The target is DNA endonuclease VII.

Target sequence: MKLKNAQLAPIRIQMRAKQGGLCAVCQLPVPLDNAVLDHCHRHGALRGVLHRSCNSMLGVLENNRGRYGLGDDTQFSAFLTHAAAYIIRHKEPQTKFLHPTFLTEDEKRLKRNEKARKKRATSPAKVSK

Starting binder: GSERDENKREVIKDLIQVAKLAKKYPDLYDKDTAKTFFELFSSKDFIDFLKKKDKDLYKKYKKAADDFFNRYRKYENS

The predicted pose of the binder on its target:
Amino acid sequence: MKLKNAQLAPIRIQMRAKQGGLCAVCQLPVPLDNAVLDHCHRHGALRGVLHRSCNSMLGVLENNRGRYGLGDDTQFSAFLTHAAAYIIRHKEPQTKFLHPTFLTEDEKRLKRNEKARKKRATSPAKVSK
Amino acid sequence: GSERDENKREVIKDLIQVAKLAKKYPDLYDKDTAKTFFELFSSKDFIDFLKKKDKDLYKKYKKAADDFFNRYRKYENS
């Protein structure tokens, strides 16, 4: 059944109630004023009620999956299933190696000091003769 | 604590609203949807919470549940 615009607010309240007041993705409480109605862009059917932020992030993931080589449903599903545990595991270092683009606090301090010396050295105001 | 209580109150207020909206938007309430709300309105957890912590809201909730059951009684046993 294709909904009319006037039915959108009522159906959002209905679906949020069915979900126990929880976002359908993250399973955390979603206040009604932050609850958005989600639908599948392939077939048009309603999926659930989400936090505005969860809906936006899901949209970014779904809209960009092909651009980043995750167009295959199996790989995309596996990525989503395992990504959270991977991020949580790596909250603490798992190896002693640091990527060369990462700057330690000492390296940041040295870079700030170098920038200050270069700024003084490149000033045109002092030419002695 | 109080954040779980506030979430329960919001869901209960949604259920009260559902009973009103079911009257106005009957096309949104088929047999499966009505059965789902029969179960939600019968939640012992919500009833116990309301009787203990918010008797005024309990009166509204009970009226809403009774109205919903009466409206969709034909689906109760199907």

All structures and binding changes here are computer predictions, not laboratory measurements.

## Positions 10 and 18

What does E10L + V18W do in the binder's first helix? Predicted affinity falls, and the starting design remains the incumbent. Leucine cannot form Glu10's salt bridge with target Arg16, and tryptophan adds bulk where Val18 only grazes target Gln14 and Ala17. Either could be responsible; the mutant has no reliable pose to inspect.

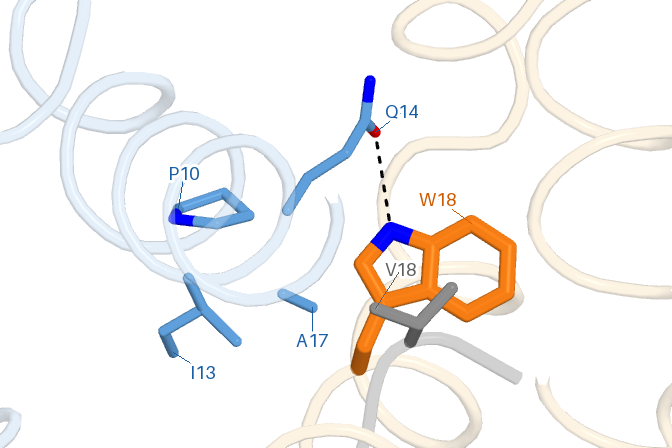
V18W beside target Ile13, Gln14 and Ala17, with the old side chain gray, the new one orange and the target blue. Here and below, any dashes link polar atoms that lie close in one sampled model; only those that persist from model to model count as bonds in the text.

## Positions 37 and 40

How does helix 2 take F37Y + L40Y? The pair is expected to hurt and is dropped. Phe37 lies against target Gln14, Ala17 and Lys18, while Leu40 brushes the last two. An added hydroxyl or a bulkier ring may crowd this patch, though the mutant's placement is uncertain.

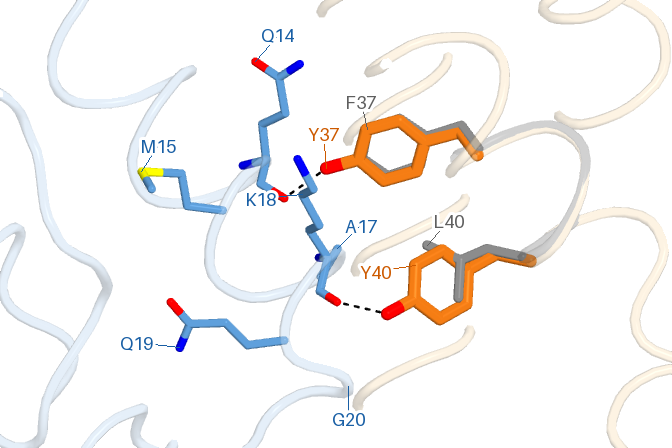
F37Y + L40Y near target Gln14, Ala17 and Lys18.

## Positions 7 and 17

What about N7G + Q17F, in helix 1? Binding is predicted to weaken, so the incumbent stays. Asn7 rests on target Pro29, and Gln17 on target Ile13. Phenylalanine might seem a natural partner for isoleucine, but glycine removes a side chain and may loosen the helix. No dependable pose emerges.

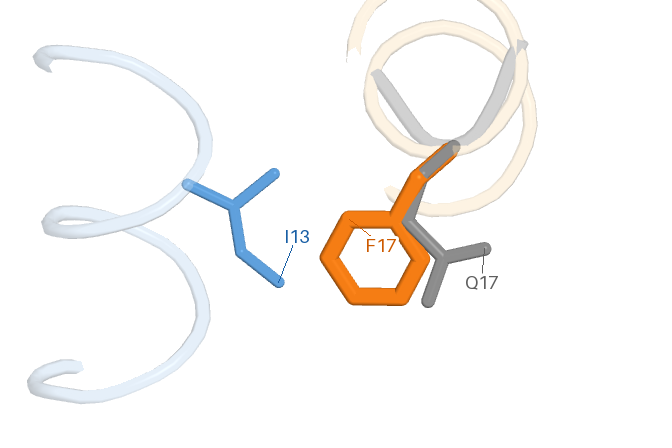
Q17F overlaid on the earlier pose, with target Ile13.

## Positions 45 and 70

Does D45E + N70D matter? Predicted affinity holds about level, and neither mutation is kept. These sites, in helices 3 and 4, make no lasting target contact before or after.

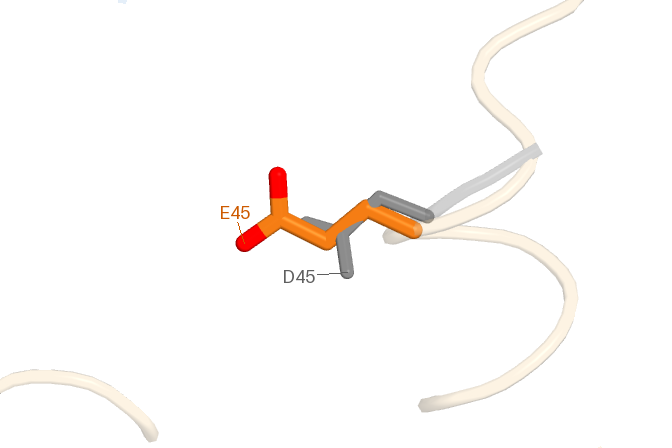
D45E, with no target residue near enough to draw.

## Positions 7 and 18

How does helix 1 respond to N7W + V18Y? This mutant is predicted to weaken binding and is set aside. Large rings replace Asn7, beside target Pro29, and Val18, near target Gln14 and Ala17. Crowding is plausible, but the model cannot place the binder with confidence.

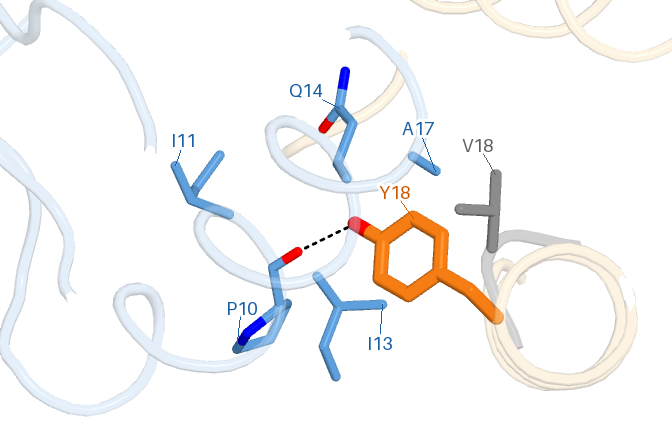
V18Y near target Ile13, Gln14 and Ala17.

## Position 28

What happens with L28M, in the loop after helix 1? It is expected to hurt, so leucine stays. Leu28 nestles against target Gln7, Pro10 and Ile11, and makes a backbone hydrogen bond to target Gln14. Methionine is also hydrophobic, yet yields no reliable pose, suggesting that leucine's branched shape matters.

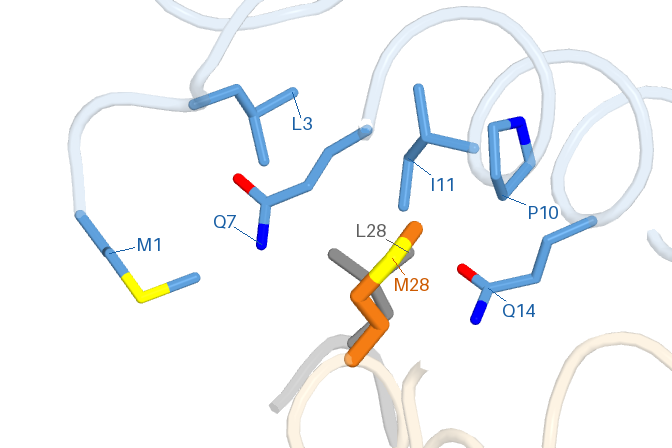
L28M among target Gln7, Pro10, Ile11 and Gln14.

## Positions 17 and 28

And Q17K + L28F? Predicted affinity drops, leaving the incumbent in place. Lysine brings charge to Gln17's contact with target Ile13, and a flat ring may fit poorly where Leu28 meets target Pro10 and Ile11. The pose is unresolved, as is each mutation's share.

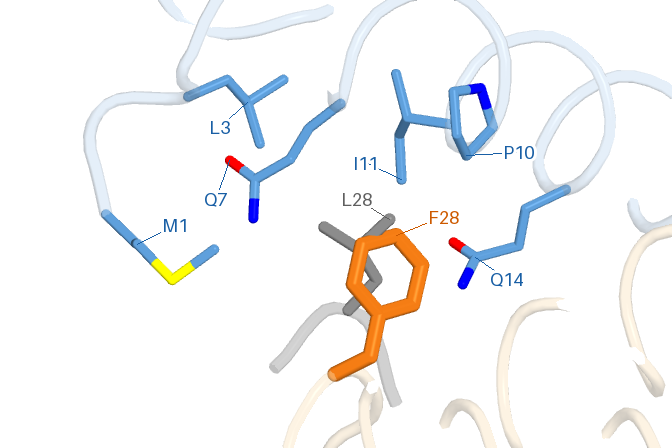
L28F overlaid on the earlier pose, with target Gln7, Pro10 and Ile11.

## Positions 14 and 28

What follows from D14I + L28M? The pair is predicted to weaken binding and is discarded, with no trustworthy pose. Isoleucine cannot keep the salt bridge from helix 1's Asp14 to target Arg16. But L28M is already unfavorable alone, so we learn little about position 14.

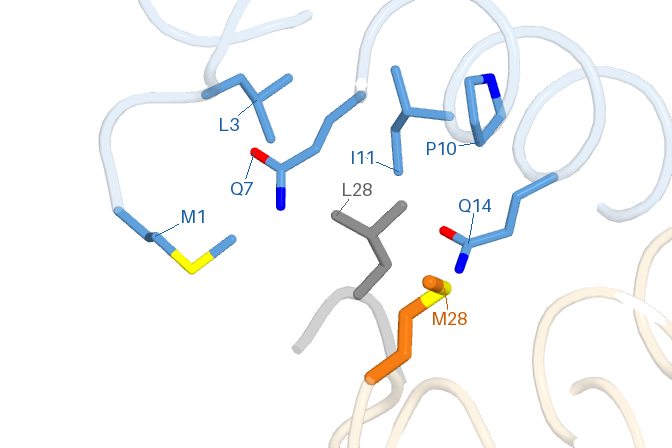
L28M overlaid on the earlier pose, with target Gln7, Pro10 and Ile11.

## Position 37

Which way does F37H go? Predicted affinity declines, and phenylalanine stays. Histidine offers a smaller, more polar ring to target Gln14, Ala17 and Lys18, and the placement becomes uncertain. Taken with the tyrosine mutant, this suggests a preference for a nonpolar ring.

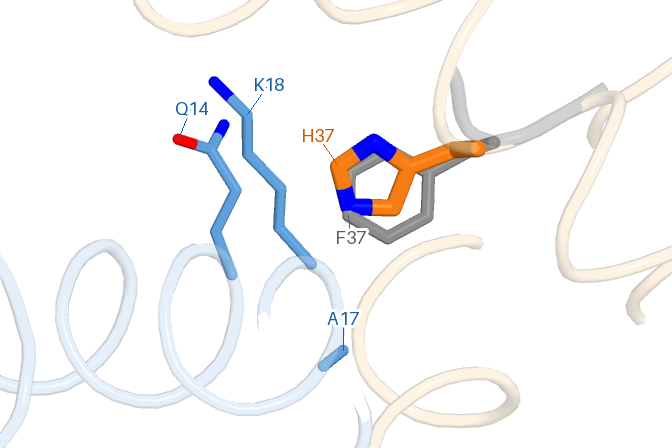
F37H beside target Gln14, Ala17 and Lys18.

## Positions 25 and 27

What does the loop make of Y25H + D27S? The change is expected to hurt and is not kept. Tyr25 leans on target Pro10, and Asp27 on target Met1. Both replacements are smaller and may cover less surface, though there is no firm pose to confirm it.

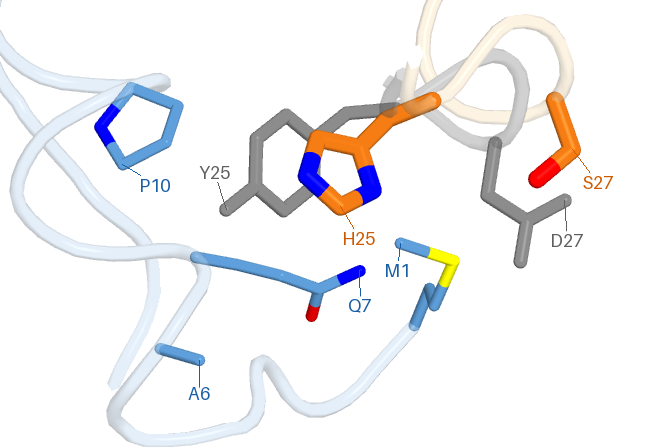
Y25H + D27S overlaid on the earlier pose, with target Met1 and Pro10.

## Helix 1 and the loop

How does D14S + L28T fare? Binding is predicted to weaken, and the incumbent stands. Serine lacks Asp14's charge for target Arg16, while threonine offers less hydrophobic surface than Leu28 to target Ile11. Either loss might explain why no clear pose forms.

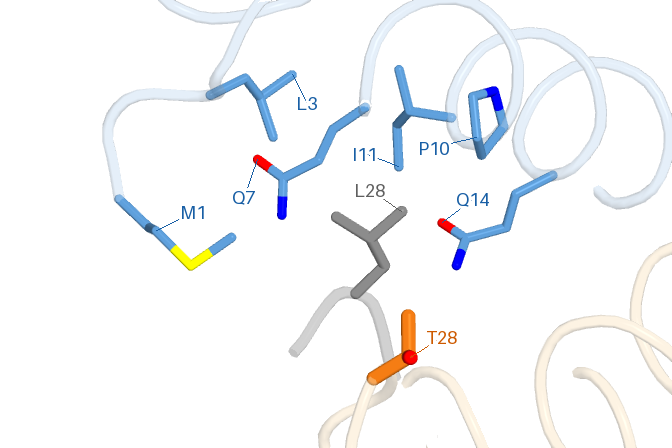
L28T overlaid on the earlier pose, with target Gln7, Pro10 and Ile11.

## Positions 18 and 27

What comes of V18S + D27E? Predicted affinity rises, and this mutant becomes the incumbent. Glu27 keeps the contact with target Met1 and, one carbon longer than aspartate, gains a hydrogen bond to target Gln7. Ser18 just skims target Ile13 and Gln14.

Elsewhere, binder Asp14 gains contact with target Ile13 as binder Leu21 loses it. Binder Thr33 hydrogen-bonds to target Lys18, and binder Phe37 leaves target Ala17. Glutamate's reach is an appealing explanation, but neither mutation is tested alone.

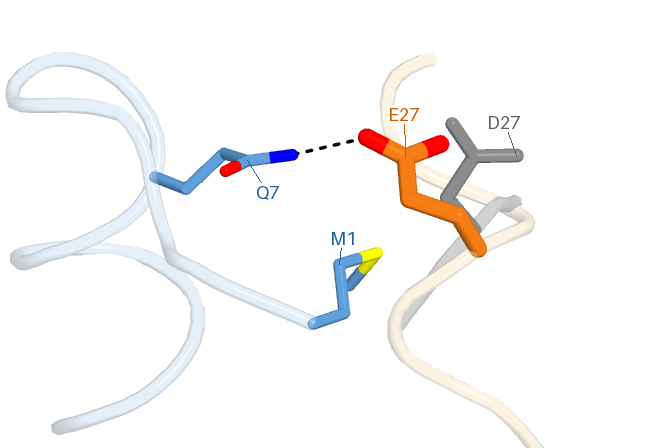
D27E with target Met1 and Gln7.

## Positions 10 and 28

Where does E10D + L28E take us? It is expected to hurt and goes no further. The shorter Asp10 loses the salt bridge to target Arg16. Glu28 only grazes target Ala6, Gln7 and Pro10, giving up leucine's contact with target Ile11 and the backbone bond to Gln14. The binder shifts, perhaps because two anchors go at once.

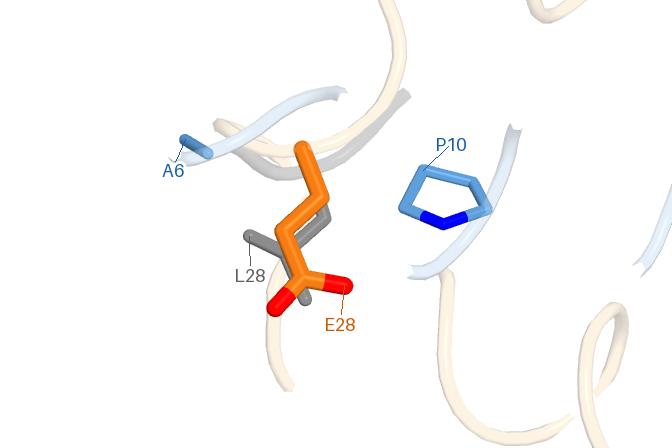
L28E near target Ala6 and Pro10, with the old binder overlaid on the new pose.

## Positions 17 and 27

What should we expect of Q17N + E27T? Predicted affinity falls sharply, so the incumbent stays. Both side chains shorten, which may put target Ile13 beyond the reach of position 17, and target Met1 and Gln7 beyond that of position 27. The mutant's actual placement is unclear.

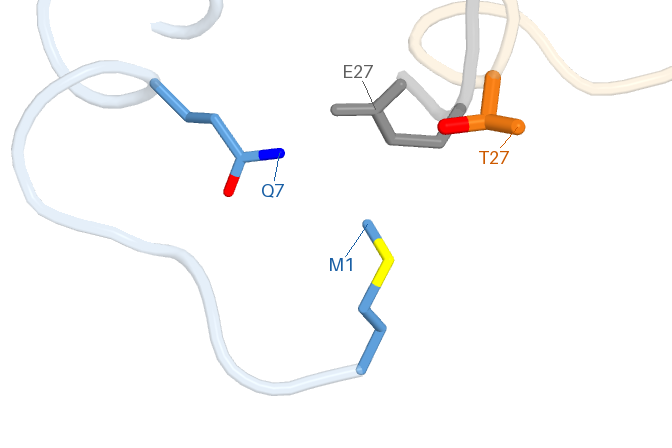
E27T overlaid on the earlier pose, with target Met1 and Gln7.

## Position 49

What does F49L do in helix 3? It is predicted to strengthen binding and joins the incumbent. Neither side chain touches the target consistently, so the contacts do not explain the gain.

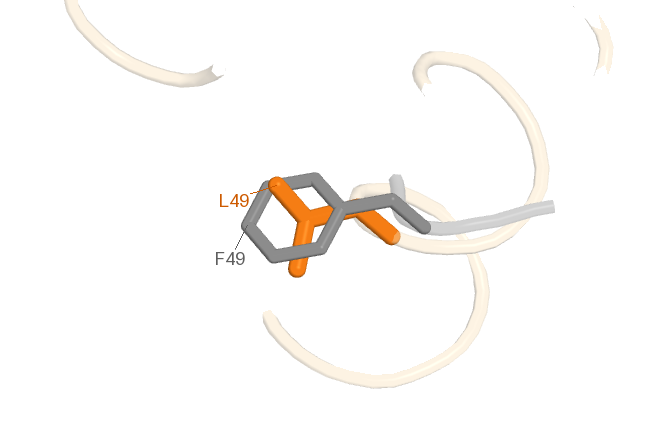
F49L, with no target residue near enough to draw.

## Positions 14 and 27

How about D14E + E27Q? The pair is expected to hurt greatly and is rejected, with no reliable pose. Asp14 fits against target Ile13 and Ala17 while pairing with Arg16, and an extra carbon could upset that geometry. Glutamine keeps Glu27's length beside target Met1 and Gln7 but loses its charge. Either could matter.

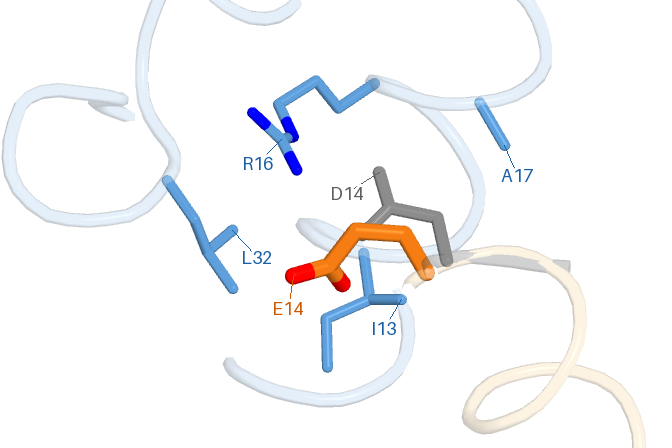
D14E overlaid on the earlier pose, with target Ile13, Arg16 and Ala17.

## Positions 7 and 21

What is the effect of N7T + L21D, in helix 1? Predicted affinity rises substantially, giving a new incumbent. In the previous one, Asn7 touches target Pro29 and hydrogen-bonds to the backbone of Gly20; Thr7 instead sits against target Gly21. Asp21 keeps leucine's contact with target Pro10. Binder Tyr25 trades a hydrogen bond to target Ala6's backbone for packing against that residue.

Compact threonine may suit the target's glycine loop, but these contacts do not readily explain so large a gain or divide the credit.

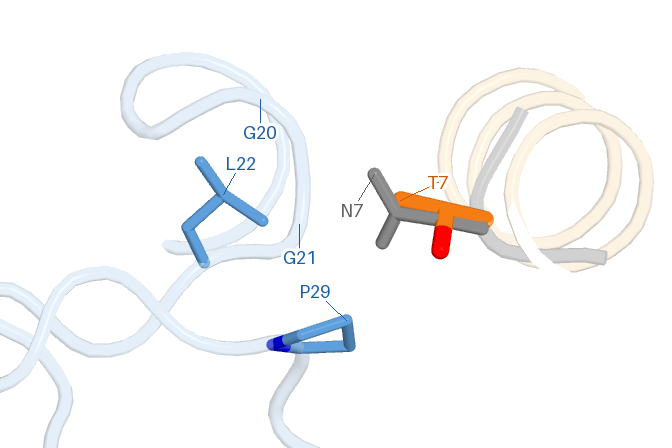
N7T near target Gly20, Gly21 and Pro29.

## Position 29

Does Y29F, in the loop, change anything? Predicted affinity is essentially unchanged, and tyrosine stays. Either ring lies against target Gln14, so the hydroxyl seems dispensable, although binder Phe37 loses its contact with target Ala17.

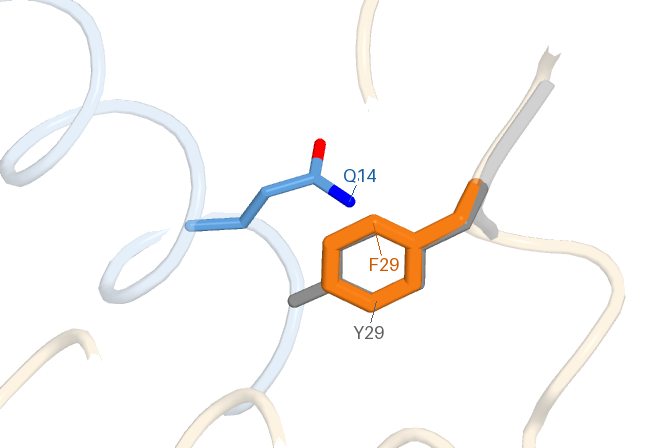
Y29F beside target Gln14.

## What the target asks of a binder

The best design overall carries N7T + V18S + L21D + D27E + F49L. It has a confidently modelled interface and is predicted to bind far better than the start.

Final binder: GSERDETKREVIKDLIQSAKDAKKYPELYDKDTAKTFFELFSSKDFIDLLKKKDKDLYKKYKKAADDFFNRYRKYENS

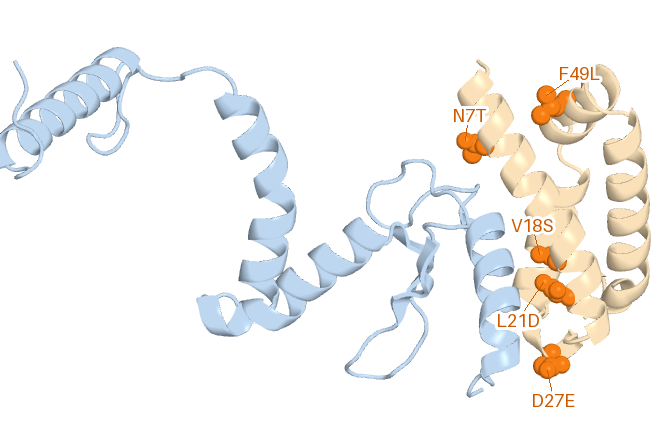
The final complex, with the target pale blue, the binder pale orange and side chains that differ from the start as orange spheres.

Along helix 1, the predictions favor Glu10 and Asp14, acids of just those lengths, paired with target Arg16, and Gln17 against target Ile13. Thr7 and Val11 meet the target's glycine loop, Asp21 meets target Pro10, and position 18 does well small.

In the binder's loop, they favor Tyr25 over target Ala6, Gln7 and Pro10, and the long, acidic Glu27 reaching target Met1 and Gln7. Branched, hydrophobic Leu28 sits against target Gln7 and Ile11, with either tyrosine or phenylalanine at 29. In helix 2, nonpolar Phe37 covers target Gln14, Ala17 and Lys18, flanked by Thr33 and Thr36. Away from the interface, Leu49 is preferred.

The clearest things to avoid are methionine at 28 and histidine at 37, each unfavorable alone. Large rings at 7 or 18, replacements for the acids at 10 and 14, and uncharged residues at 27 also fare poorly in the predictions, but only ever appear in paired mutations, so those cautions are less certain.